A nanobody against a muconolactone isomerase domain-containing protein

The surface this nanobody covered had two neighbouring parts: a helical face bearing hydrophobic side chains, and a strand whose backbone was open to hydrogen bonding, with a loop close by. It belonged to a muconolactone isomerase domain-containing protein from Dehalococcoidia. Nothing was measured at the bench; every structure and every change in binding was computed.

Target sequence: MKYFASGKQTVYPEDYKTKVEFLRKSQEWLKRKEAEGIVESAYSFTAGGGFIVFDVSSHNELVENLIDFPMYCLCEFTVQPLVTFHDNADFIINEFRKCGAYREENPDEYLSHCVYA

Starting nanobody: QVQLVESGGGSVQAGGSLRLSCAASGNTSNIRLMGWFRQGPGKEREGVASITTRRGTTYYTDSVKGRFTISQDNAKNTIYLQMNSLKPEDTAMYFCAGFVETPLGGGTVTFRRYWGRGTQVTVSS

Computed backbone of the complex, before any changes:
Amino acid sequence: MKYFASGKQTVYPEDYKTKVEFLRKSQEWLKRKEAEGIVESAYSFTAGGGFIVFDVSSHNELVENLIDFPMYCLCEFTVQPLVTFHDNADFIINEFRKCGAYREENPDEYLSHCVYA
Amino acid sequence: QVQLVESGGGSVQAGGSLRLSCAASGNTSNIRLMGWFRQGPGKEREGVASITTRRGTTYYTDSVKGRFTISQDNAKNTIYLQMNSLKPEDTAMYFCAGFVETPLGGGTVTFRRYWGRGTQVTVSS
């Protein structure tokens, strides 16, 4: 299961040594999680904040890995589940087939009355 | 809504001990992590210790490792900070923080931080 976790820092350590330590620990965490296949990608926005794409087996695994992120306590996060564009499109097309609004062989020719509720 | 109430602060001589408590109330089932932050005179608020509510995994800032112990009682929605071998540098207002998973609909969630009012710890030399 894939999750999009976007966040921004809302607590800033005053000491620059502490700021650097958090960033280096976060770089080490990211390298490890990418190697384990838990993190698919991570990016910073040029205007501030960033995101992490997780690839995990459950919501609990997402939460455990997100709260393990070294800067988690400095940030606020929003998390959204992901599906590929293709899988979502295939799902939607199949829902149209179930209601009779679409037929594969000749969509326009076989489009019959779909009873709209 | 989550409310956090700290207690156990006070004055103590260097080398002494204190135990802080933080009780959570309200909609506590979605608290994923709780922790302690402190703010000393003329300083910014810094993290001290944290604990995950499900696994009990702990984190400590380097300056308190070996002296402070965070623990939890999930039946009471309460965390504790046992502070031993206190130093004048530990003098600060200590704040409890709770990190709450909040659903927004459509499978979207946010993780928000709630603060307590703080409890003063003063360590005299």
């Amino acid at each position: 299961m894939k999750y999009f976790a976007s966040g921004k820092q809302t607590v800033y350590p005053e000491d620059y040594k502490t700021k650097v330590e958090f960033l280096r620990k976060s770089q080490e965490w990211l390298k490890r999680k990418e190697a384990e296949g838990i993190v698919e990608s991570a990016y910073s926005f040029t205007a501030g904040g960033g995101f992490i794409v997780f690839d995990v087996s459950s919501h609990n695994e997402l939460v455990e890995n997100l709260i393990d992120f070294p800067m988690y306590c400095l940030c606020e996060f929003t998390v959204q589940p992901l599906v590929t564009f293709h899988d979502n499109a295939d799902f939607i097309i199949n829902e149209f087939r179930k209601c009779g609004a679409y037929r594969e062989e000749n969509p326009d020719e076989y489009l019959s009355h779909c009873v709209y509720a | 809504q989550v409310q956090l109430v700290e207690s156990g602060g006070g004055s103590v001589q260097a080398g002494g001990s204190l135990r802080l408590s933080c009780a959570a109330s309200g909609n506590t089932s979605n608290i994923r992590l709780m922790g302690w932050f402190r703010q000393g005179p003329g300083k910014e608020r810094e993290g001290v210790a944290s604990i995950t509510t499900r696994r009990g995994t702990t984190y400590y800032t380097d300056s308190v490792k070996g002296r402070f112990t965070i623990s939890q009682d999930n039946a009471k929605n309460t965390i504790y900070l046992q502070m031993n071998s206190l130093k004048p540098e530990d003098t600060a207002m200590y704040f409890c923080a709770g990190f709450v998973e909040t659903p927004l609909g459509g499978g979207t969630v946010t993780f928000r931080r709630y603060w307590g009012r703080g409890t003063q710890v003063t360590v005299s030399s």

Residues are numbered sequentially along each chain, not by an antibody scheme. At the start, the binder's CDR3 ran along the target strand, where binder V109 and F111 made backbone hydrogen bonds with target V79 and F77, respectively. On the helical face, CDR1 met target V63 and Y72, and CDR2 met target E64 and I67. Each variant was made from, and compared with, the best design up to that point, called the working design.

1. With T108→W + F111→D, the binder was predicted to hold the target less firmly. In CDR3, T108 had rested against target Q80, and F111 against target V63, L66 and V79. The variant could not be placed reliably, so its contacts were unknown. A carboxylate is a poor partner for hydrophobic side chains, but the bulky tryptophan may also have contributed.

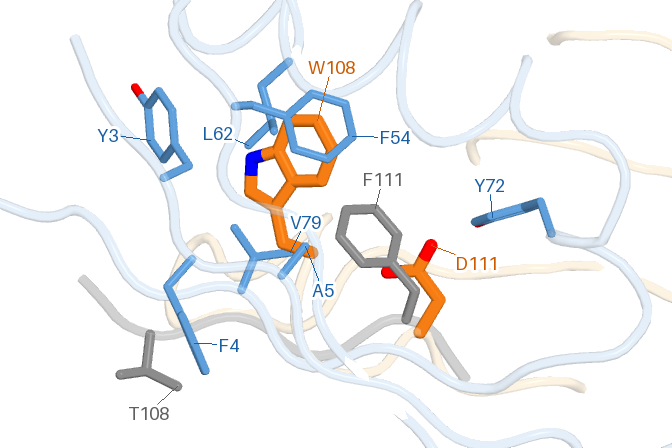
Binder F111→D + T108→W laid onto the earlier pose, with old side chains gray, new ones orange, and target residues, including L62, Y72 and V79, blue. These views use one predicted model apiece and draw its polar contacts as dashes; some don't hold up in repeat predictions, and the text doesn't count them.

2. With L33→I + G107→F in place, the target was engaged worse in the prediction than by the working design. L33 in CDR1 had lain against target Y72, while G107 in CDR3 had only grazed target V79, Q80 and P81. No dependable pose emerged. Altered branching at 33 or the loss of a small, flexible glycine could each have been responsible.

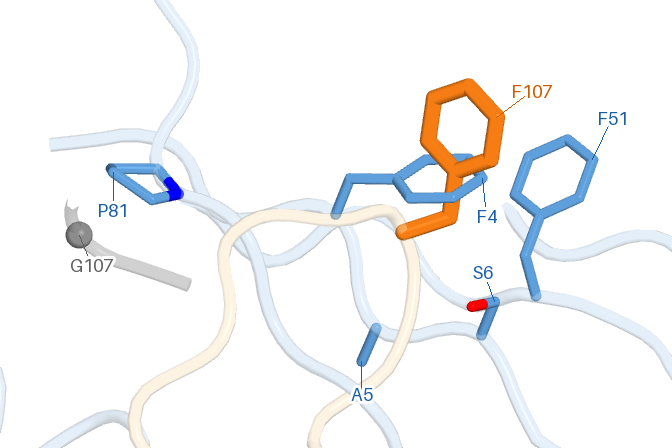
Binder G107→F laid onto the earlier pose, with target F4, A5, S6, F51 and P81.

3. Consider R55→Y + R113→L. Relative to the working design, the computed affinity was lowered. R55 in CDR2 had formed a salt bridge with target E64, and R113 in CDR3 had hydrogen-bonded to target T10 and the backbone of target C73. The new arrangement was uncertain, but tyrosine lacks the positive charge and a leucine side chain cannot donate hydrogen bonds, so either loss may have mattered.

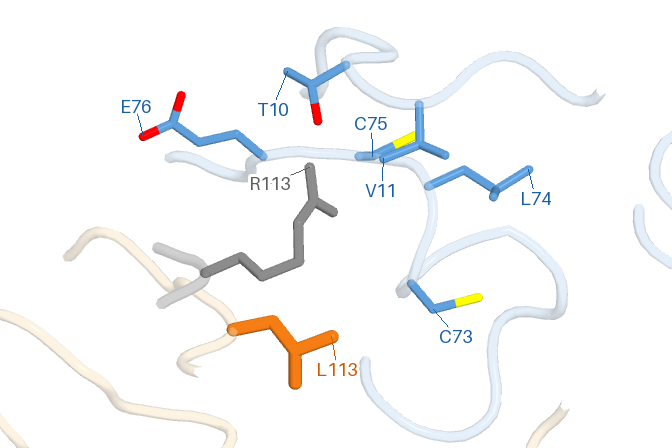
Binder R113→L, with target T10, V11 and C73 through E76.

4. With F99→I, the predicted affinity for the target fell. The ring of this CDR3 residue had sat against target Y72 and C73, and without it the binder had no well-defined placement. A shorter, branched side chain probably could not cover that patch as a flat ring did.

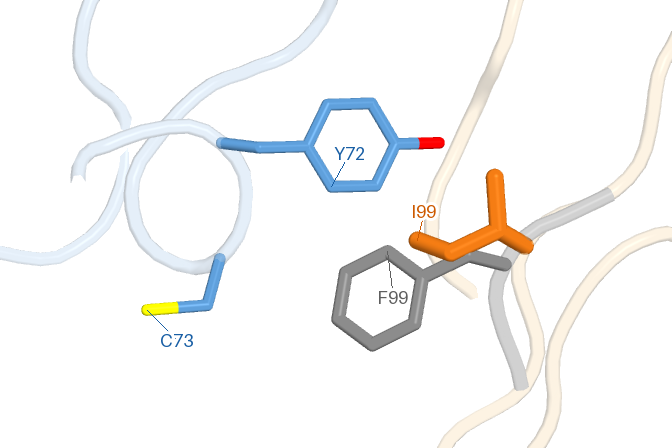
Binder F99→I, with target Y72 and C73.

5. Carrying F99→H, the binder was about unchanged in modelled binding. Histidine kept the contacts with target Y72 and C73, which suggested that a flat ring suited this spot even when polar. Elsewhere, binder R54 reached target N60, binder W115 reached target V11, and binder R113 gained a backbone hydrogen bond to target E76. These additions brought no clear benefit, and the starting sequence remained the working design.

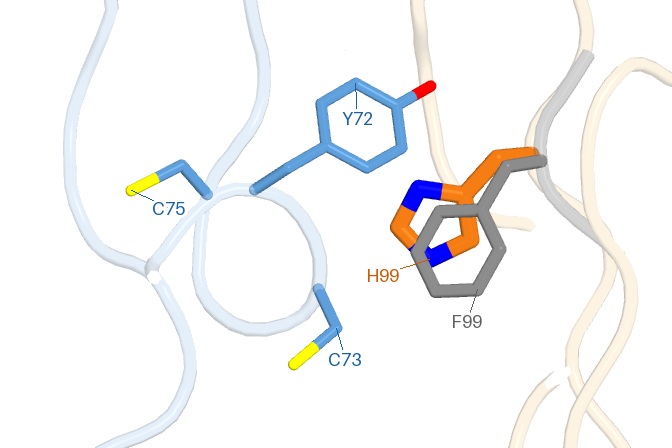
Binder F99→H, with target Y72, C73 and C75.

6. With G107→P, the binder was expected to hold the target less firmly. The glycine had made only glancing contact with target V79 through P81, yet the proline variant gave no trustworthy pose. Proline restricts the backbone, so it may have disturbed the shape of CDR3 where it approached the target strand.

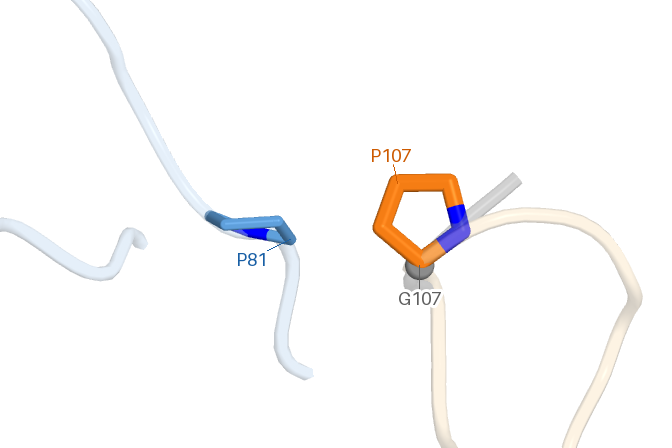
Binder G107→P, with target P81.

7. With T110→E + R112→K in place, the modelled binder engaged the target better than the working design did. In CDR3, T110 had hydrogen-bonded to the backbone of target F77, whereas E110 only brushed target F77 and T78. Binder R112 had lacked a steady partner, but K112 settled against target E76, and binder R54 gained contact with target N60. Lysine beside an acidic residue was a plausible source of the gain, although neither edit was tested alone. Both were carried forward.

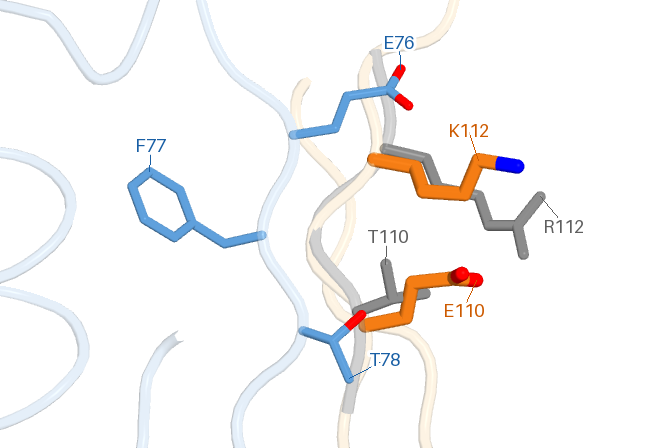
Binder T110→E + R112→K, with target E76, F77 and T78.

8. Consider F99→H again, now on the new working design. The predicted affinity was neither clearly raised nor lowered. Histidine once more took over the contacts with target Y72 and C73, and binder W115 again picked up target V11. The two rings thus seemed interchangeable in both backgrounds, and F99 stayed.

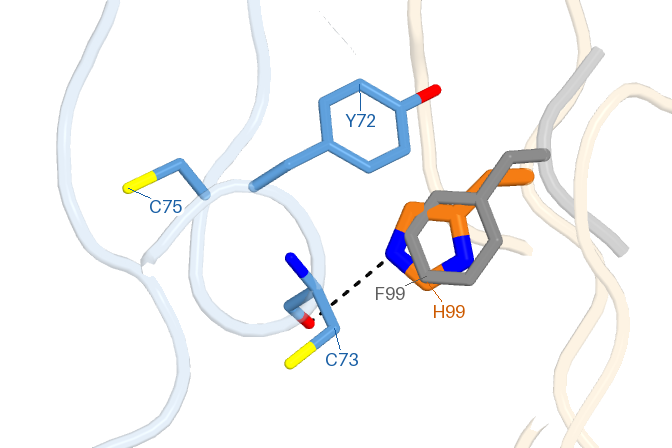
Binder F99→H, shown with target Y72, C73 and C75.

9. With T108→D, the computed affinity fell sharply. The threonine had leaned on Q80 of the target strand, and the aspartate variant could not be positioned with confidence. Aspartate gives up threonine's methyl and hydroxyl groups for a charge that is costly to remove from water, which may have suited this close contact poorly.

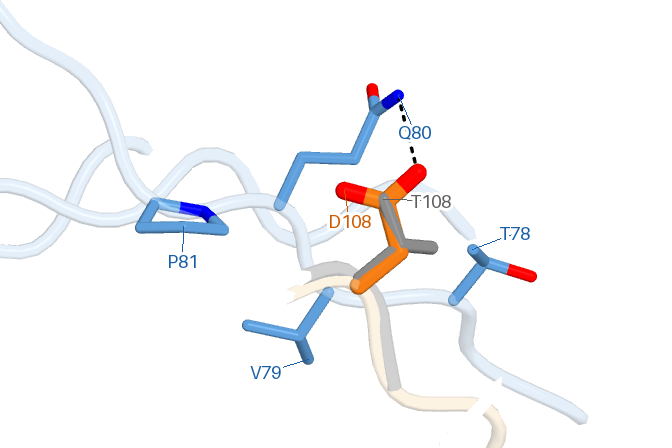
Binder T108→D, with target T78 through P81.

10. Carrying T108→I, the binder was impaired in predicted binding. Isoleucine still touched target Q80, but binder R54 lost its contact with target N60. Isoleucine keeps threonine's branching while being larger and lacking the hydroxyl. Taken with the aspartate and tryptophan variants, this suggested a preference for a small, polar, uncharged residue.

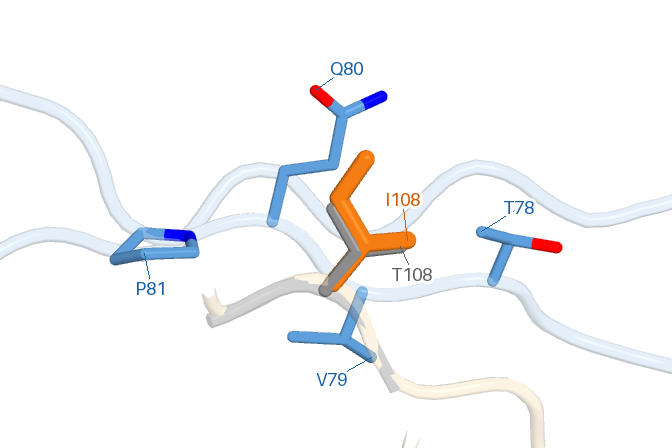
Binder T108→I, with target T78 through P81.

11. With G106→R, the binder held the target less firmly in the prediction. This CDR3 glycine had no lasting contact with the target, and the variant had no reliable pose, so contacts did not explain the result. The loop may have depended on glycine's small size or flexibility.

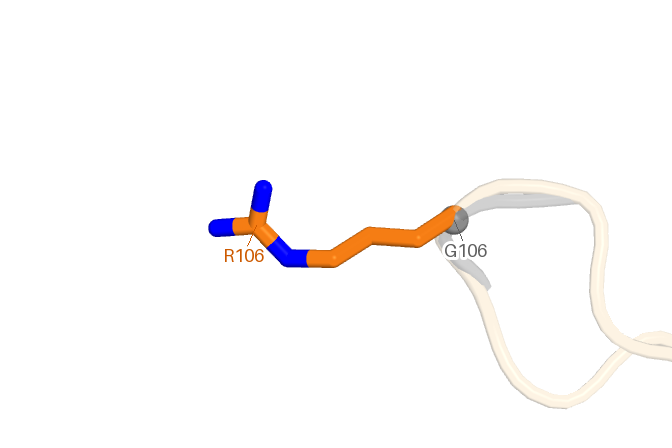
Binder G106→R, with no target residue near enough to be drawn.

12. With L33→V + Y59→F in place, the target was predicted to be engaged about as well as by the working design. Binder position 33 switched from target Y72 to I67. In CDR2, Y59 had skimmed target F22, whereas F59 lay against target E64, I67 and D68. Binder R32 gained hydrogen bonds to target H59 and N60, and binder R55 also reached N60. Meanwhile, binder E44, T52 and R54 parted from target E14, I67 and N60, respectively. Gains and losses apparently balanced, and neither edit was kept.

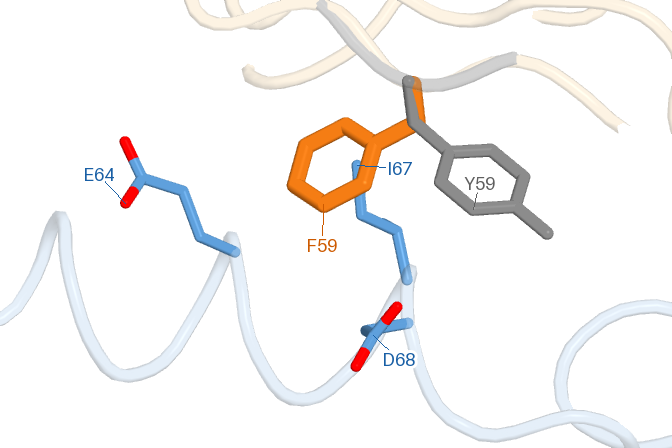
Binder Y59→F, with the old binder laid onto the new pose beside target E64, I67 and D68.

13. Consider L33→M. Relative to the working design, the modelled affinity was raised. Leucine had touched only target Y72, while methionine spanned target I67 and Y72. Binder framework residues F37 and W115 also came against target V11. A longer, unbranched side chain probably fitted this hydrophobic patch better, consistent with the isoleucine and valine variants, though each of those had carried a second edit. M33 joined the working design.

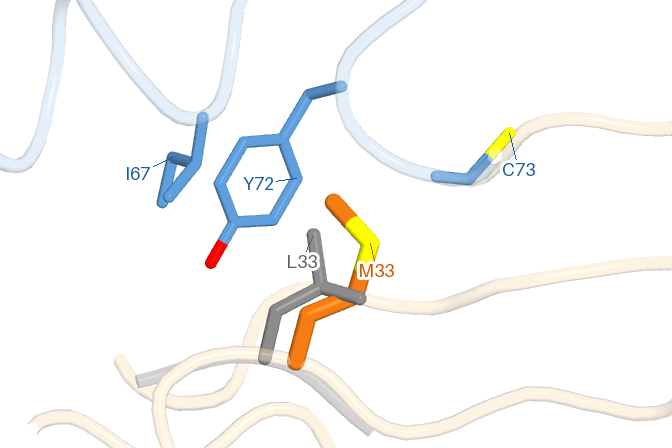
Binder L33→M, with target I67, Y72 and C73.

14. With T52→R + F99→M, the expected affinity fell. In CDR2, R52 kept threonine's contact with target I67 and added a salt bridge with target D68, and binder R32 also reached I67. Binder M99 retained target Y72 but lost C73. Removing the ring may have outweighed the salt bridge, in line with the isoleucine result at 99, but the arginine could have had its own cost.

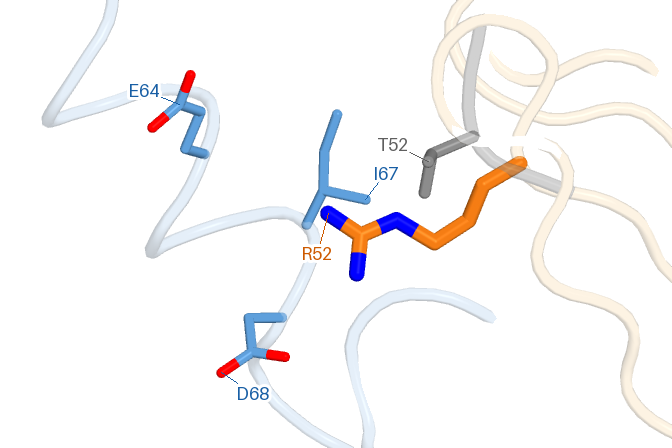
Binder T52→R, with target E64, I67 and D68.

15. Carrying V109→L, the binder was improved in computed binding. This CDR3 position made the same backbone hydrogen bond with target V79 before and after, so the contacts did not account for the gain. The larger leucine may have filled the space beside the strand better. The edit was carried forward.

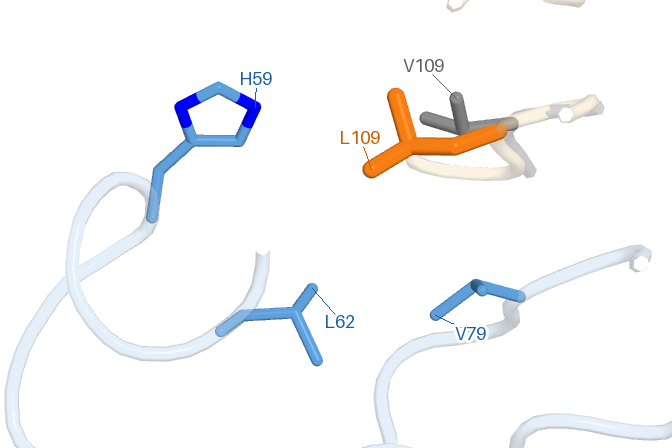
Binder V109→L, with target H59, L62 and V79.

16. With F111→L, the binder was predicted to hold the target far less firmly. In the working design, F111 nestled among target V63, L66, Y72, F77 and V79 while its backbone bonded to that of F77, linking the helical face to the strand. No convincing pose was found with leucine. Hydrophobicity alone seemed insufficient, and the pocket probably needed the size and shape of the ring. F111 stayed.

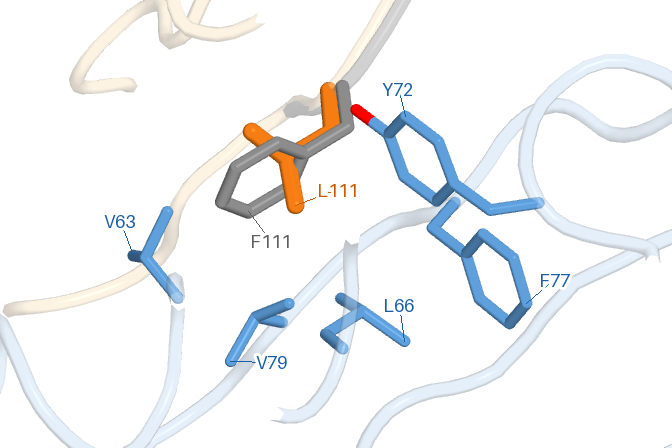
Binder F111→L, with target V63, L66, Y72, F77 and V79.

The best design overall was variant 15, which carried L33→M + V109→L + T110→E + R112→K. It was predicted to bind far better than the start, with moderate confidence in the modelled interface.

Final sequence: QVQLVESGGGSVQAGGSLRLSCAASGNTSNIRMMGWFRQGPGKEREGVASITTRRGTTYYTDSVKGRFTISQDNAKNTIYLQMNSLKPEDTAMYFCAGFVETPLGGGTLEFKRYWGRGTQVTVSS

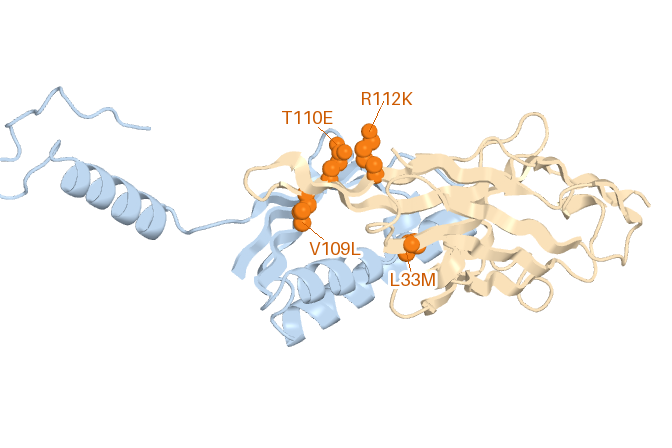
The whole final complex, with the target pale blue, the binder pale orange, and the side chains changed from the start as orange spheres.

Against this target, the predictions favored a CDR3 that paired its backbone with target F77 and V79 and set binder F111 into the pocket between strand and helices. Around that anchor, they favored leucine at binder 109, threonine at 108, and E110 together with K112, the lysine lying against target E76. On the helical face, they favored methionine at binder 33 across target I67 and Y72, and a flat ring, phenylalanine or histidine, at binder 99. They also supported keeping binder R55 and R113 for their polar contacts, although these were only replaced together.

The predictions disfavored giving up the ring at binder 99 or 111, putting an acidic or larger hydrophobic side chain at 108, and exchanging the glycines at 106 and 107 for bulky or rigid residues. Added contacts, even a salt bridge, did not by themselves ensure better predicted binding.